Q: What chemical problem does this site pose?

A: On this EVE domain-containing protein from Alphaproteobacteria, an antibody Fv faces acidic and basic side chains close together, among small polar residues and exposed backbone. Covering them costs water contacts that the binder must replace. All structures and binding effects here are computed, not measured.

Q: The target sequence is MTTRYWIGVASRDHVKAAESGGFCQFRHGRTAPIRRLSTGDGVVYYSPRERMGEGAYVRAFTAIGEIRSGTAYHAEQSACFDPWRRDVDYRSANDAPIAPLLGQLSFVRENPNWGLLMRQGFFEITQTDFDAIAKAMGKRPPSPAGGVE

The starting Fv is VH: EVQLQESGPSLVKPSQTLSLTCSVTGDSLNPVRQSWIRKFPGNKLEYMGYILKNGKTQYHPSLKSRISITRDTSKNQYYLQLNSVTTEDTATYYCASRSDAVWGAGTTVTVSS VL: DIVLTQSPATLSVTPGDSVSLSCRASQSIDKGLHWYQQKSHESPRLLIKYASKLISGIPSRFSGSGSGTDFTLSINSVETEDFGMYFCQQDQTYPYTFGGGTKLEIK

Backbone model:
């Protein structure tokens, strides 16, 4: 079985909640993204904004890890929202802005409409792209644009 | 690089509470999952439990009634408390981080009268 | 609880030999099997995650394979620093459990 690599899209505040609880969920808690995940797959979150529908632009990768052993489960997040989840072993990592990476990422170079991929909220990427993102997230961050302006 | 160091008493009397501290230093502060594992005489390993960044815990069922894993994020420390110890709790205790990729040096605790 | 049975208990080899260490689970654990090395007076060192994922910094002579119940750690051309204890560990089903270990020793 070959390891697969995935990008999920969520606001940074939602990503940090998921990271702190050691889980992932995608596309508003739908089952289908979760069922595609296998133990050991790489996952990375991209955050366009700090909060959904408002807040400062972030435009950065904000969490990265591997899908843990175990199975998909249905979680109670609120009275009206029970998302599907998998647990994740998250790495210690820094936010990495996407802009410096655009020339390296094959899903950007090969798809003129890569913004549409981001709006889908969950999609597969290559190992090469995942590794480039991971490397950027392992580096000491430059002065962040979101934190300065 | 992240480093972990266990500390606490090397000798505890039966029926007392064993209290250990894991001190975390290096680049990886506030990791998502912090674990305690112990190694008995005879090389048997037991996964005691863990605490997540959001404070939720998971404990080995046989220890659940007497174990507590807690933390103080301001000190970059996390703690193991094991109540009502017996001689069968004699072991080397390890803390682990980064999804159990990085372990501390271990601290040997003997439970004896 | 899931029992992990490691075999052989002791494996005596000459440097340069290639070896395989076995770990068998009492029920399916998918790919939730990890391999550790522990040398005398040292902490355990993670070698392989998720049955086959080599950890960064671990020499490529180490490899893992298997899924379900039968798992293998392979060392191609054993070096003198490889002697020590090897443990498998599963995290598919709580409580997480370890195997009894295989001692790799010089012949």
């Amino acid at each position: 079985m070959t390891t697969r690599y995935w990008i999920g899209v969520a606001s940074r505040d939602h990503v940090k909640a998921a990271e702190s609880g050691g889980f992932c969920q995608f596309r508003h808690g739908r089952t289908a993204p979760i069922r595609r995940l296998s133990t050991g797959d790489g996952v990375v979150y991209y955050s366009p904004r700090e909060r959904m529908g408002e807040g400062a632009y972030v435009r950065a990768f904000t969490a990265i890890g591997e899908i843990r052993s175990g199975t998909a489960y249905h979680a109670e997040q609120s009275a009206c929202f029970d998302p599907w989840r998998r647990d994740v072993d998250y790495r210690s990592a820094n936010d990495a802005p996407i802009a410096p990476l655009l020339g390296q990422l094959s899903f950007v170079r090969e798809n003129p409409n890569w913004g549409l991929l981001m709006r889908q909220g969950f999609f597969e990427i290559t190992q090469t792209d995942f590794d480039a993102i991971a490397k950027a997230m392992g580096k000491r961050p430059p002065s962040p644009a979101g934190g300065v302006e | 690089e992240v480093q972990l160091q266990e500390s606490g008493p090397s000798l505890v009397k039966p029926s007392q509470t064993l209290s250990l501290t894991c001190s975390v230093t290096g680049d990886s502060l506030n990791p998502v999952r912090q674990s305690w594992i112990r190694k008995f005489p005879g090389n048997k390993l037991e996964y005691m439990g863990y605490i997540l960044k959001n404070g939720k815990t998971q404990y080995h069922p046989s220890l659940k009634s007497r174990i507590s894993i807690t933390r103080d994020t301001s000190k970059n420390q996390y703690y193991l408390q094991l109540n009502s110890v017996t001689t069968e709790d004699t072991a080397t205790y390890y803390c682990a981080s980064r999804s159990d990729a990085v372990w501390g040096a271990g601290t040997t605790v003997t439970v004896s009268s | 609880d899931i029992v992990l049975t490691q075999s052989p208990a002791t494996l005596s080899v000459t440097p340069g030999d290639s070896v395989s260490l076995s770990c068998r689970a009492s029920q399916s654990i998918d790919k939730g099997l990890h391999w550790y090395q522990q040398k005398s007076h040292e902490s355990p060192r993670l070698l392989i995650k998720y049955a086959s994922k080599l950890i960064s910094g671990i020499p490529s002579r180490f490899s893992g394979s298997g899924s379900g119940t039968d798992f293998t750690l392979s060392i191609n051309s054993v070096e003198t620093e490889d002697f020590g204890m090897y443990f498998c560990q599963q995290d598919q089903t709580y409580p997480y459990t370890f195997g009894g270990g295989t001692k790799l020793e010089i012949k």

Numbering is sequential along each chain, with H: and L: marking the binder's heavy and light chains and unprefixed residues belonging to the target. Would dropping the combination H:V32A, H:Y50F and L:K31Y mean missing a better binder?

A: No, predicted binding declines sharply. H:Val32 lies against Glu19 and Tyr90, H:Tyr50 grazes Arg68, and L:Lys31 meets Thr39. The variant cannot be placed reliably, leaving the cause unclear.

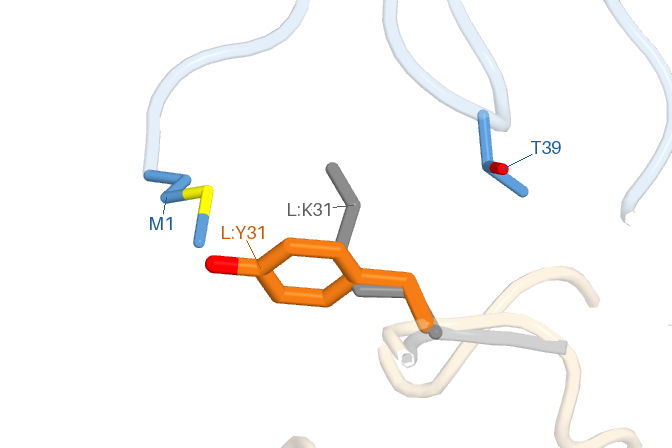
L:K31Y overlaid on the earlier pose near Met1 and Thr39, with the old side chain gray, the new orange and target residues blue. In every panel, a dashed line is a polar contact in that particular model; the text follows the consensus of the predictions, so the two can differ.

Q: Is the variant with H:L52N and L:Q92L stronger or weaker than the starting design?

A: Much weaker in the prediction. H:Leu52 covers Gly21, and L:Gln92 hydrogen-bonds to the Gly70 backbone. No dependable pose emerges, though making a greasy contact polar and a polar one greasy could hurt at either spot.

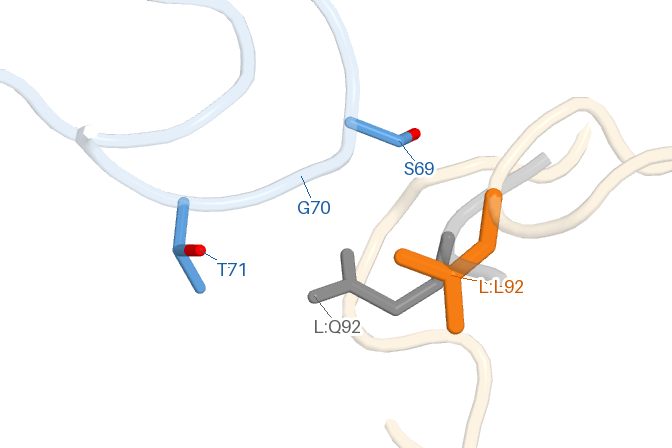
L:Q92L beside Ser69, Gly70 and Thr71.

Q: Are H:Q34L and H:K53L together a help, a hindrance or neither?

A: Neither, as modelled, so the starting design stays. Position H:34 makes no lasting target contact either way. H:Leu53 rests against Ser20 as the lysine does, but without its backbone hydrogen bond, while L:Lys31 picks up Met1.

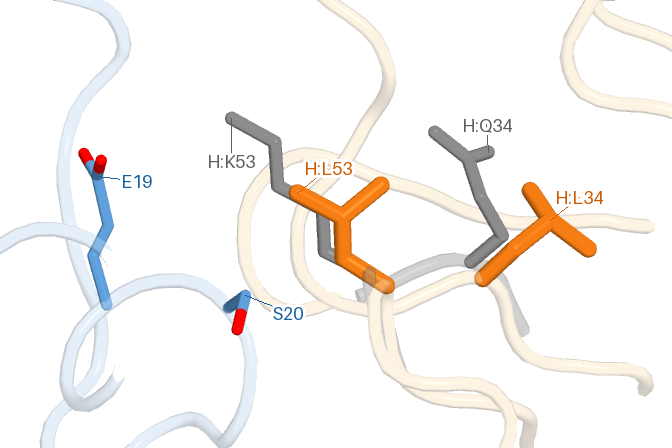
H:K53L and H:Q34L, with Glu19 and Ser20.

Q: Are H:R98F, H:S99A and L:T93S likely to hurt the interaction?

A: No, they are predicted to help, and all carry forward. In CDR-H3, H:Phe98 reaches Pro142, whereas the arginine has no steady partner. H:Ala99 stays against Asp89, although hydrogen bonds to it from H:Ser99 and L:Tyr50 disappear. H:Arg33 settles against Arg68, and L:93 remains out of contact. Added nonpolar contact may outweigh the lost bonds, but no mutation is isolated.

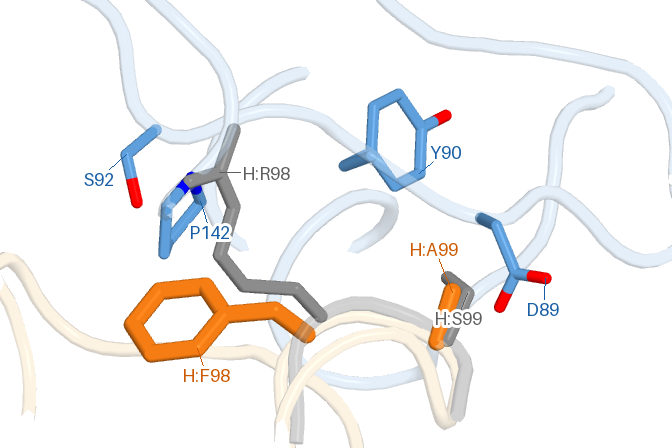
H:S99A and H:R98F, with Asp89, Tyr90, Ser92 and Pro142.

Q: Would I miss a better binder by dropping H:V32A with L:Q92K?

A: No, computed binding falls below the best design so far. H:Ala32 gives up Glu19 and only brushes Tyr90, while L:Lys92 loses the Gly70 hydrogen bond. The pose shifts: H:Tyr50 bonds to Arg68, but H:Arg33 and H:Leu52 lose their packing, which may explain the decline.

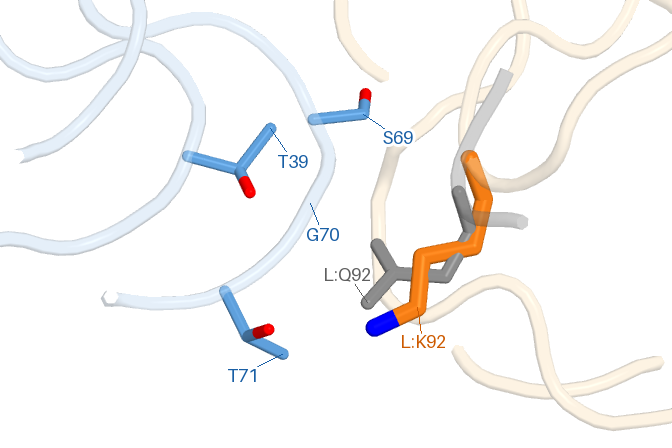
L:Q92K near Ser69, Gly70 and Thr71.

Q: Do H:A101G, L:D30L and L:Y50R make a stronger or weaker binder?

A: Far weaker, by prediction, with no trustworthy pose. H:Ala101 and L:Asp30 only skim Pro144 and Thr39, but L:Tyr50 in CDR-L2 spreads across Thr39, Gly40 and Arg68 and bonds to the Ile67 backbone. Losing that ring is the likeliest cause.

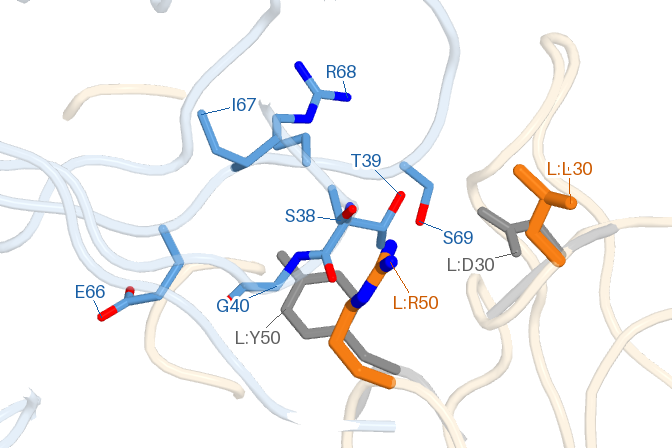
L:Y50R and L:D30L overlaid on the earlier pose near Thr39, Gly40, Ile67 and Arg68.

Q: What is the verdict on pairing H:Q34L with L:Q92K?

A: A predicted help, and both are kept. L:Lys92 trades the Gly70 hydrogen bond for contact with Ser69, while H:Leu34 stays off the target. In the shifted pose, H:Lys53 swaps its Ser20 backbone bond for a salt bridge to Glu19, H:Ser28 meets Ser92, and H:Phe98 meets Asp89. Neither mutation's earlier pairing helped, so the benefit seems to depend on context.

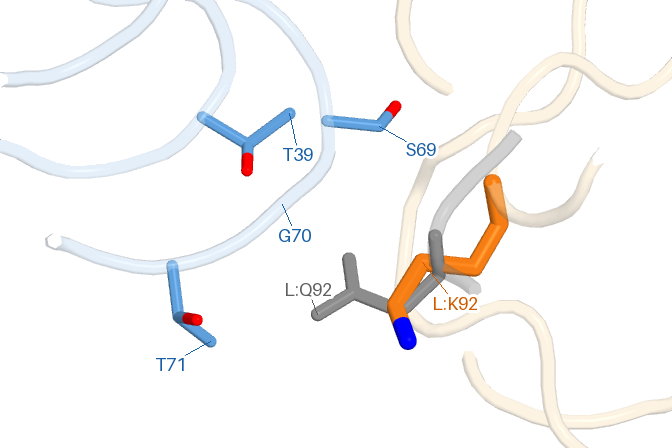
L:Q92K with Thr39, Ser69, Gly70 and Thr71.

Q: Would L:Y50N and L:D91P hurt the interaction?

A: Yes, severely, the prediction says, and the binder finds no convincing position. L:Tyr50, now bonded to Asp89, offers more surface than asparagine can. Proline also removes the side chain with which L:Asp91 bonds to Ser69. Either loss could matter.

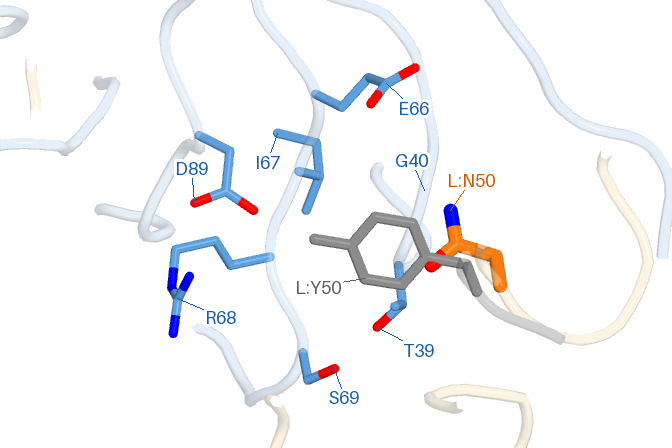
L:Y50N overlaid on the earlier pose near Thr39, Gly40, Arg68 and Asp89.

Q: Would discarding H:P31Y, L:Y50N and L:K92Q cost me a better binder?

A: No, modelled binding drops steeply. H:Tyr31 bonds to Glu66 and lies along Asp89, Tyr90 and Arg91, where proline merely grazes Ser92. But L:Asn50 keeps only Thr39, L:Gln92 moves from Ser69 to Gly70, and the shifted pose loses contacts with Glu66, Arg91 and Ser92 elsewhere. The new tyrosine apparently cannot compensate.

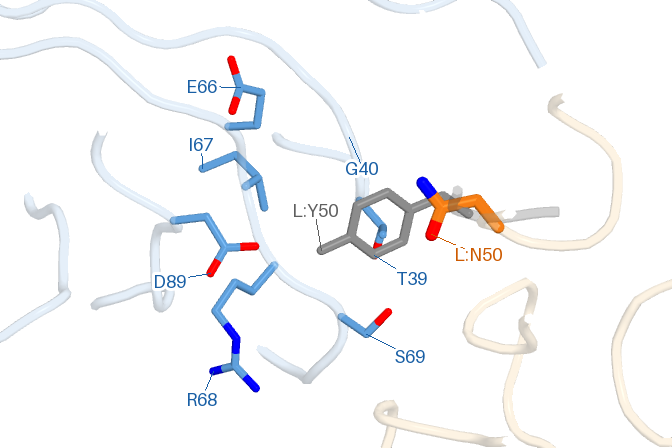
L:Y50N among Thr39, Gly40, Arg68 and Asp89.

Q: Is the variant with H:D27Q, H:S28L and L:Y50T stronger or weaker?

A: It is expected to be much weaker, and its placement is uncertain. The mutations replace H:Asp27 beside Arg140, remove the H:Ser28 hydroxyl near the Ala93 backbone, and shrink L:50. Threonine retains a hydroxyl but probably lacks tyrosine's reach.

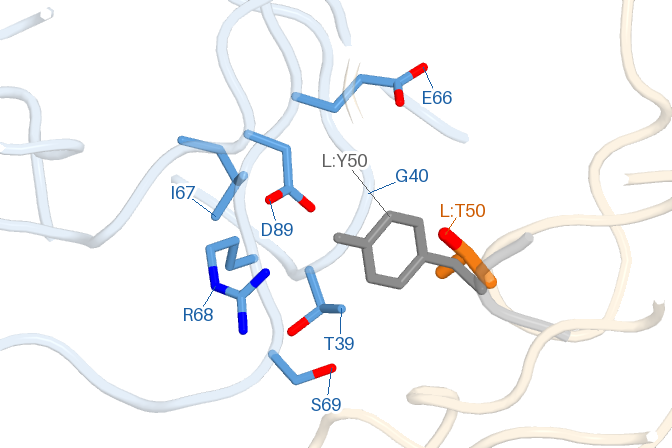
L:Y50T overlaid on the earlier pose near Thr39, Gly40, Arg68 and Asp89.

Q: Do H:R33K, H:A99S and L:Y50K help, hinder or neither?

A: They hinder greatly in the prediction, leaving no credible pose. H:Arg33 forms a salt bridge with Asp89 and lies against Arg68; lysine keeps the charge but not the flat guanidinium group. H:Ala99, against Asp89 and Arg91, turns polar, and L:50 again loses its ring. Their separate effects are unknown.

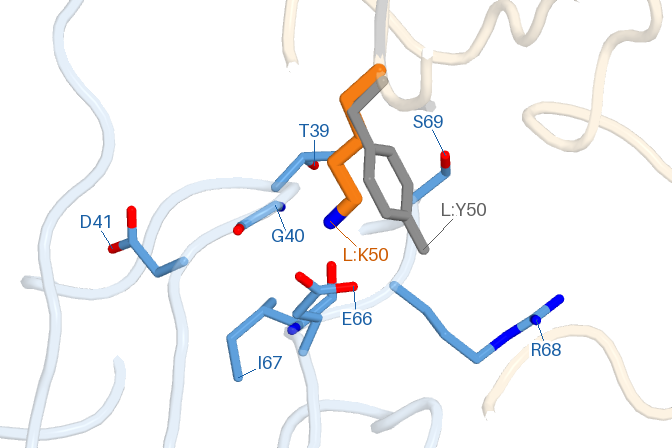
L:Y50K overlaid on the earlier pose near Thr39, Gly40, Glu66 and Arg68.

Q: Are H:N30T and H:V32A likely to hurt?

A: No, they should improve predicted binding, and both stay. In CDR-H1, H:Thr30 loses a backbone hydrogen bond to Ser92, and H:Ala32 keeps Tyr90 but releases Glu19. H:Ser28, H:Phe98 and H:Asp100 also shed contacts. However, H:Leu29 now lies along Ser92, Ala93 and Asn94, suggesting a better-seated loop. Given its earlier showings, H:V32A is not helpful in every setting.

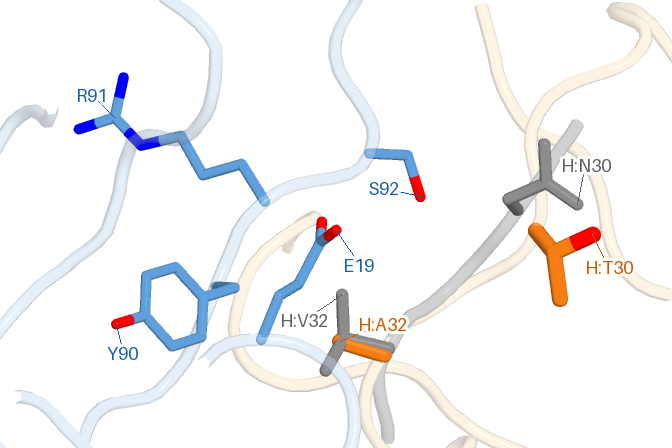
H:V32A and H:N30T, with Glu19, Tyr90, Arg91 and Ser92.

Q: If I drop H:L34W with L:K92N, do I miss a better binder?

A: No, computed binding is far poorer. L:Asn92 only brushes Ser69 and Gly70, whereas lysine sits against Ser69. Neither residue at H:34 engages the target. Tryptophan might crowd the antibody's interior, but the contacts hardly explain so large a fall.

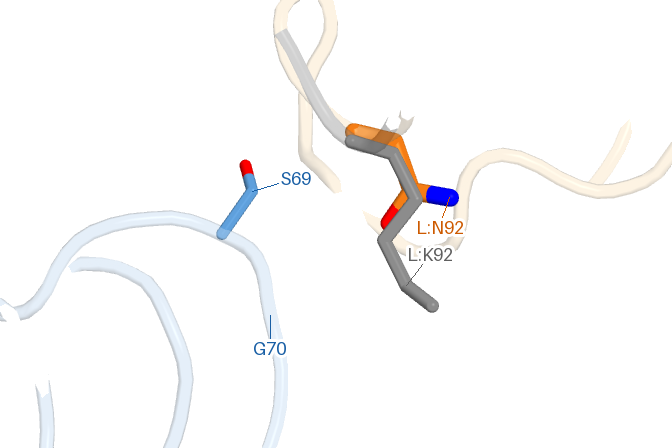
L:K92N beside Ser69 and Gly70.

Q: Stronger or weaker with H:T30R and H:D100F?

A: Much weaker, as modelled. H:Asp100 hydrogen-bonds to both the side chain and backbone of Ser92; phenylalanine keeps only the packing. H:Leu29 loses Asn94, and H:Ala99 loses Asp89 and Arg91. A backbone bond from H:Arg30 to Ser92 and a salt bridge from H:Asp27 to Arg140 seem insufficient compensation.

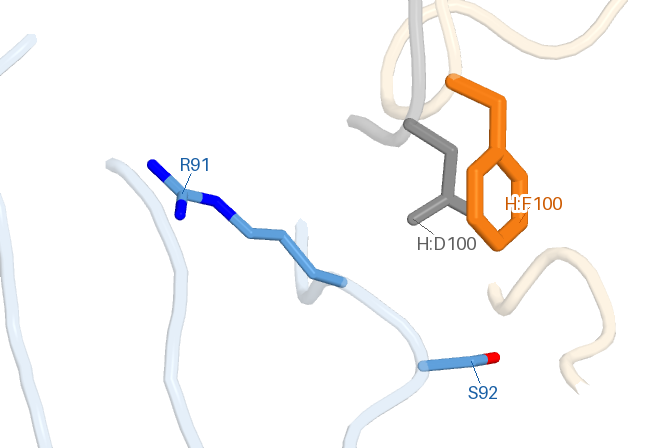
H:D100F beside Arg91 and Ser92.

Q: How do H:P31L and H:D100T rate: help, hindrance or neither?

A: A large predicted hindrance. H:31 just skims Ser92 either way, but H:Thr100 loses aspartate's hydrogen bonds, and H:Leu29 lifts away from Ser92, Ala93 and Asn94. With the previous trial, this suggests that the carboxylate matters, although removing proline could also loosen CDR-H1.

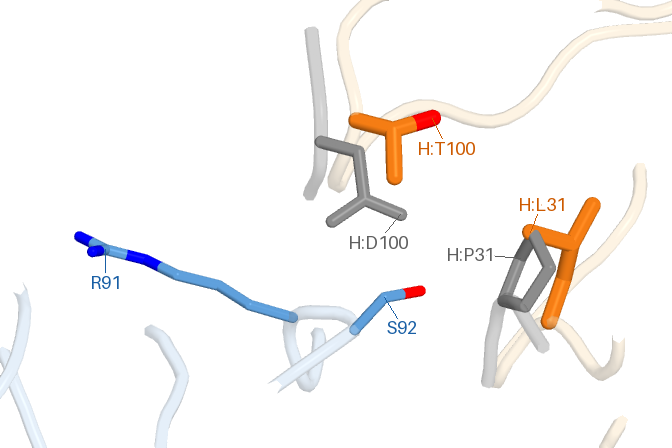
H:D100T and H:P31L, with Arg91 and Ser92.

Q: Would H:R33E, H:Y50R and L:G32Y harm the interaction?

A: Yes, predicted binding suffers heavily, and no pose is reliable. H:Glu33 would face Asp89 with a like charge in place of a salt bridge. H:Arg50 would put positive charge near Arg68, and L:Tyr32 would add bulk where glycine grazes Ser69. Any of these could contribute.

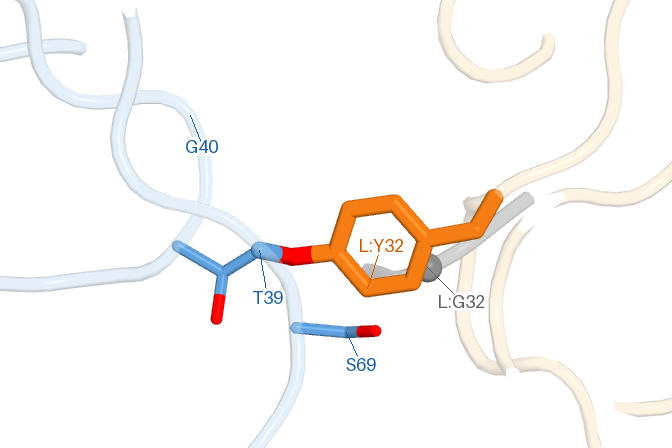
L:G32Y near Thr39, Gly40 and Ser69.

Q: Which design is best overall?

A: The one carrying H:N30T, H:V32A, H:Q34L, H:R98F, H:S99A, L:Q92K and L:T93S. It is predicted to bind far better than the start, with a confidently modelled interface.

Its sequence is VH: EVQLQESGPSLVKPSQTLSLTCSVTGDSLTPARLSWIRKFPGNKLEYMGYILKNGKTQYHPSLKSRISITRDTSKNQYYLQLNSVTTEDTATYYCASFADAVWGAGTTVTVSS VL: DIVLTQSPATLSVTPGDSVSLSCRASQSIDKGLHWYQQKSHESPRLLIKYASKLISGIPSRFSGSGSGTDFTLSINSVETEDFGMYFCQQDKSYPYTFGGGTKLEIK

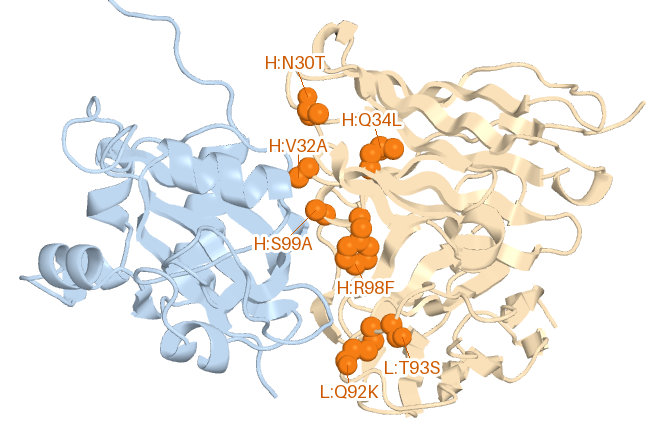
The final complex, with the target pale blue, the binder pale orange and side chains that differ from the start as orange spheres.

Q: What does this target want from a binder?

A: The predictions favor positive partners for its acids: H:Arg33 for Asp89, H:Lys53 for Glu19, and L:Lys49 and L:Lys53 for Glu66. They favor hydrogen bonds from H:Asp100 to Ser92, H:Asn54 to Ser20, L:Asp91 to Ser69 and L:Tyr96 to Arg68. Close packing comes from L:Tyr50 over Thr39 and Gly40, H:Leu29 along Ser92 to Asn94, H:Leu52 on Gly21, L:Lys92 on Ser69, and small alanines at H:32 and H:99.

They disfavor variants that replace L:Tyr50, H:Arg33 or H:Asp100, or put tryptophan at H:34. Since every trial combines mutations, these preferences are inferences, and a mutation is best judged alongside its partners.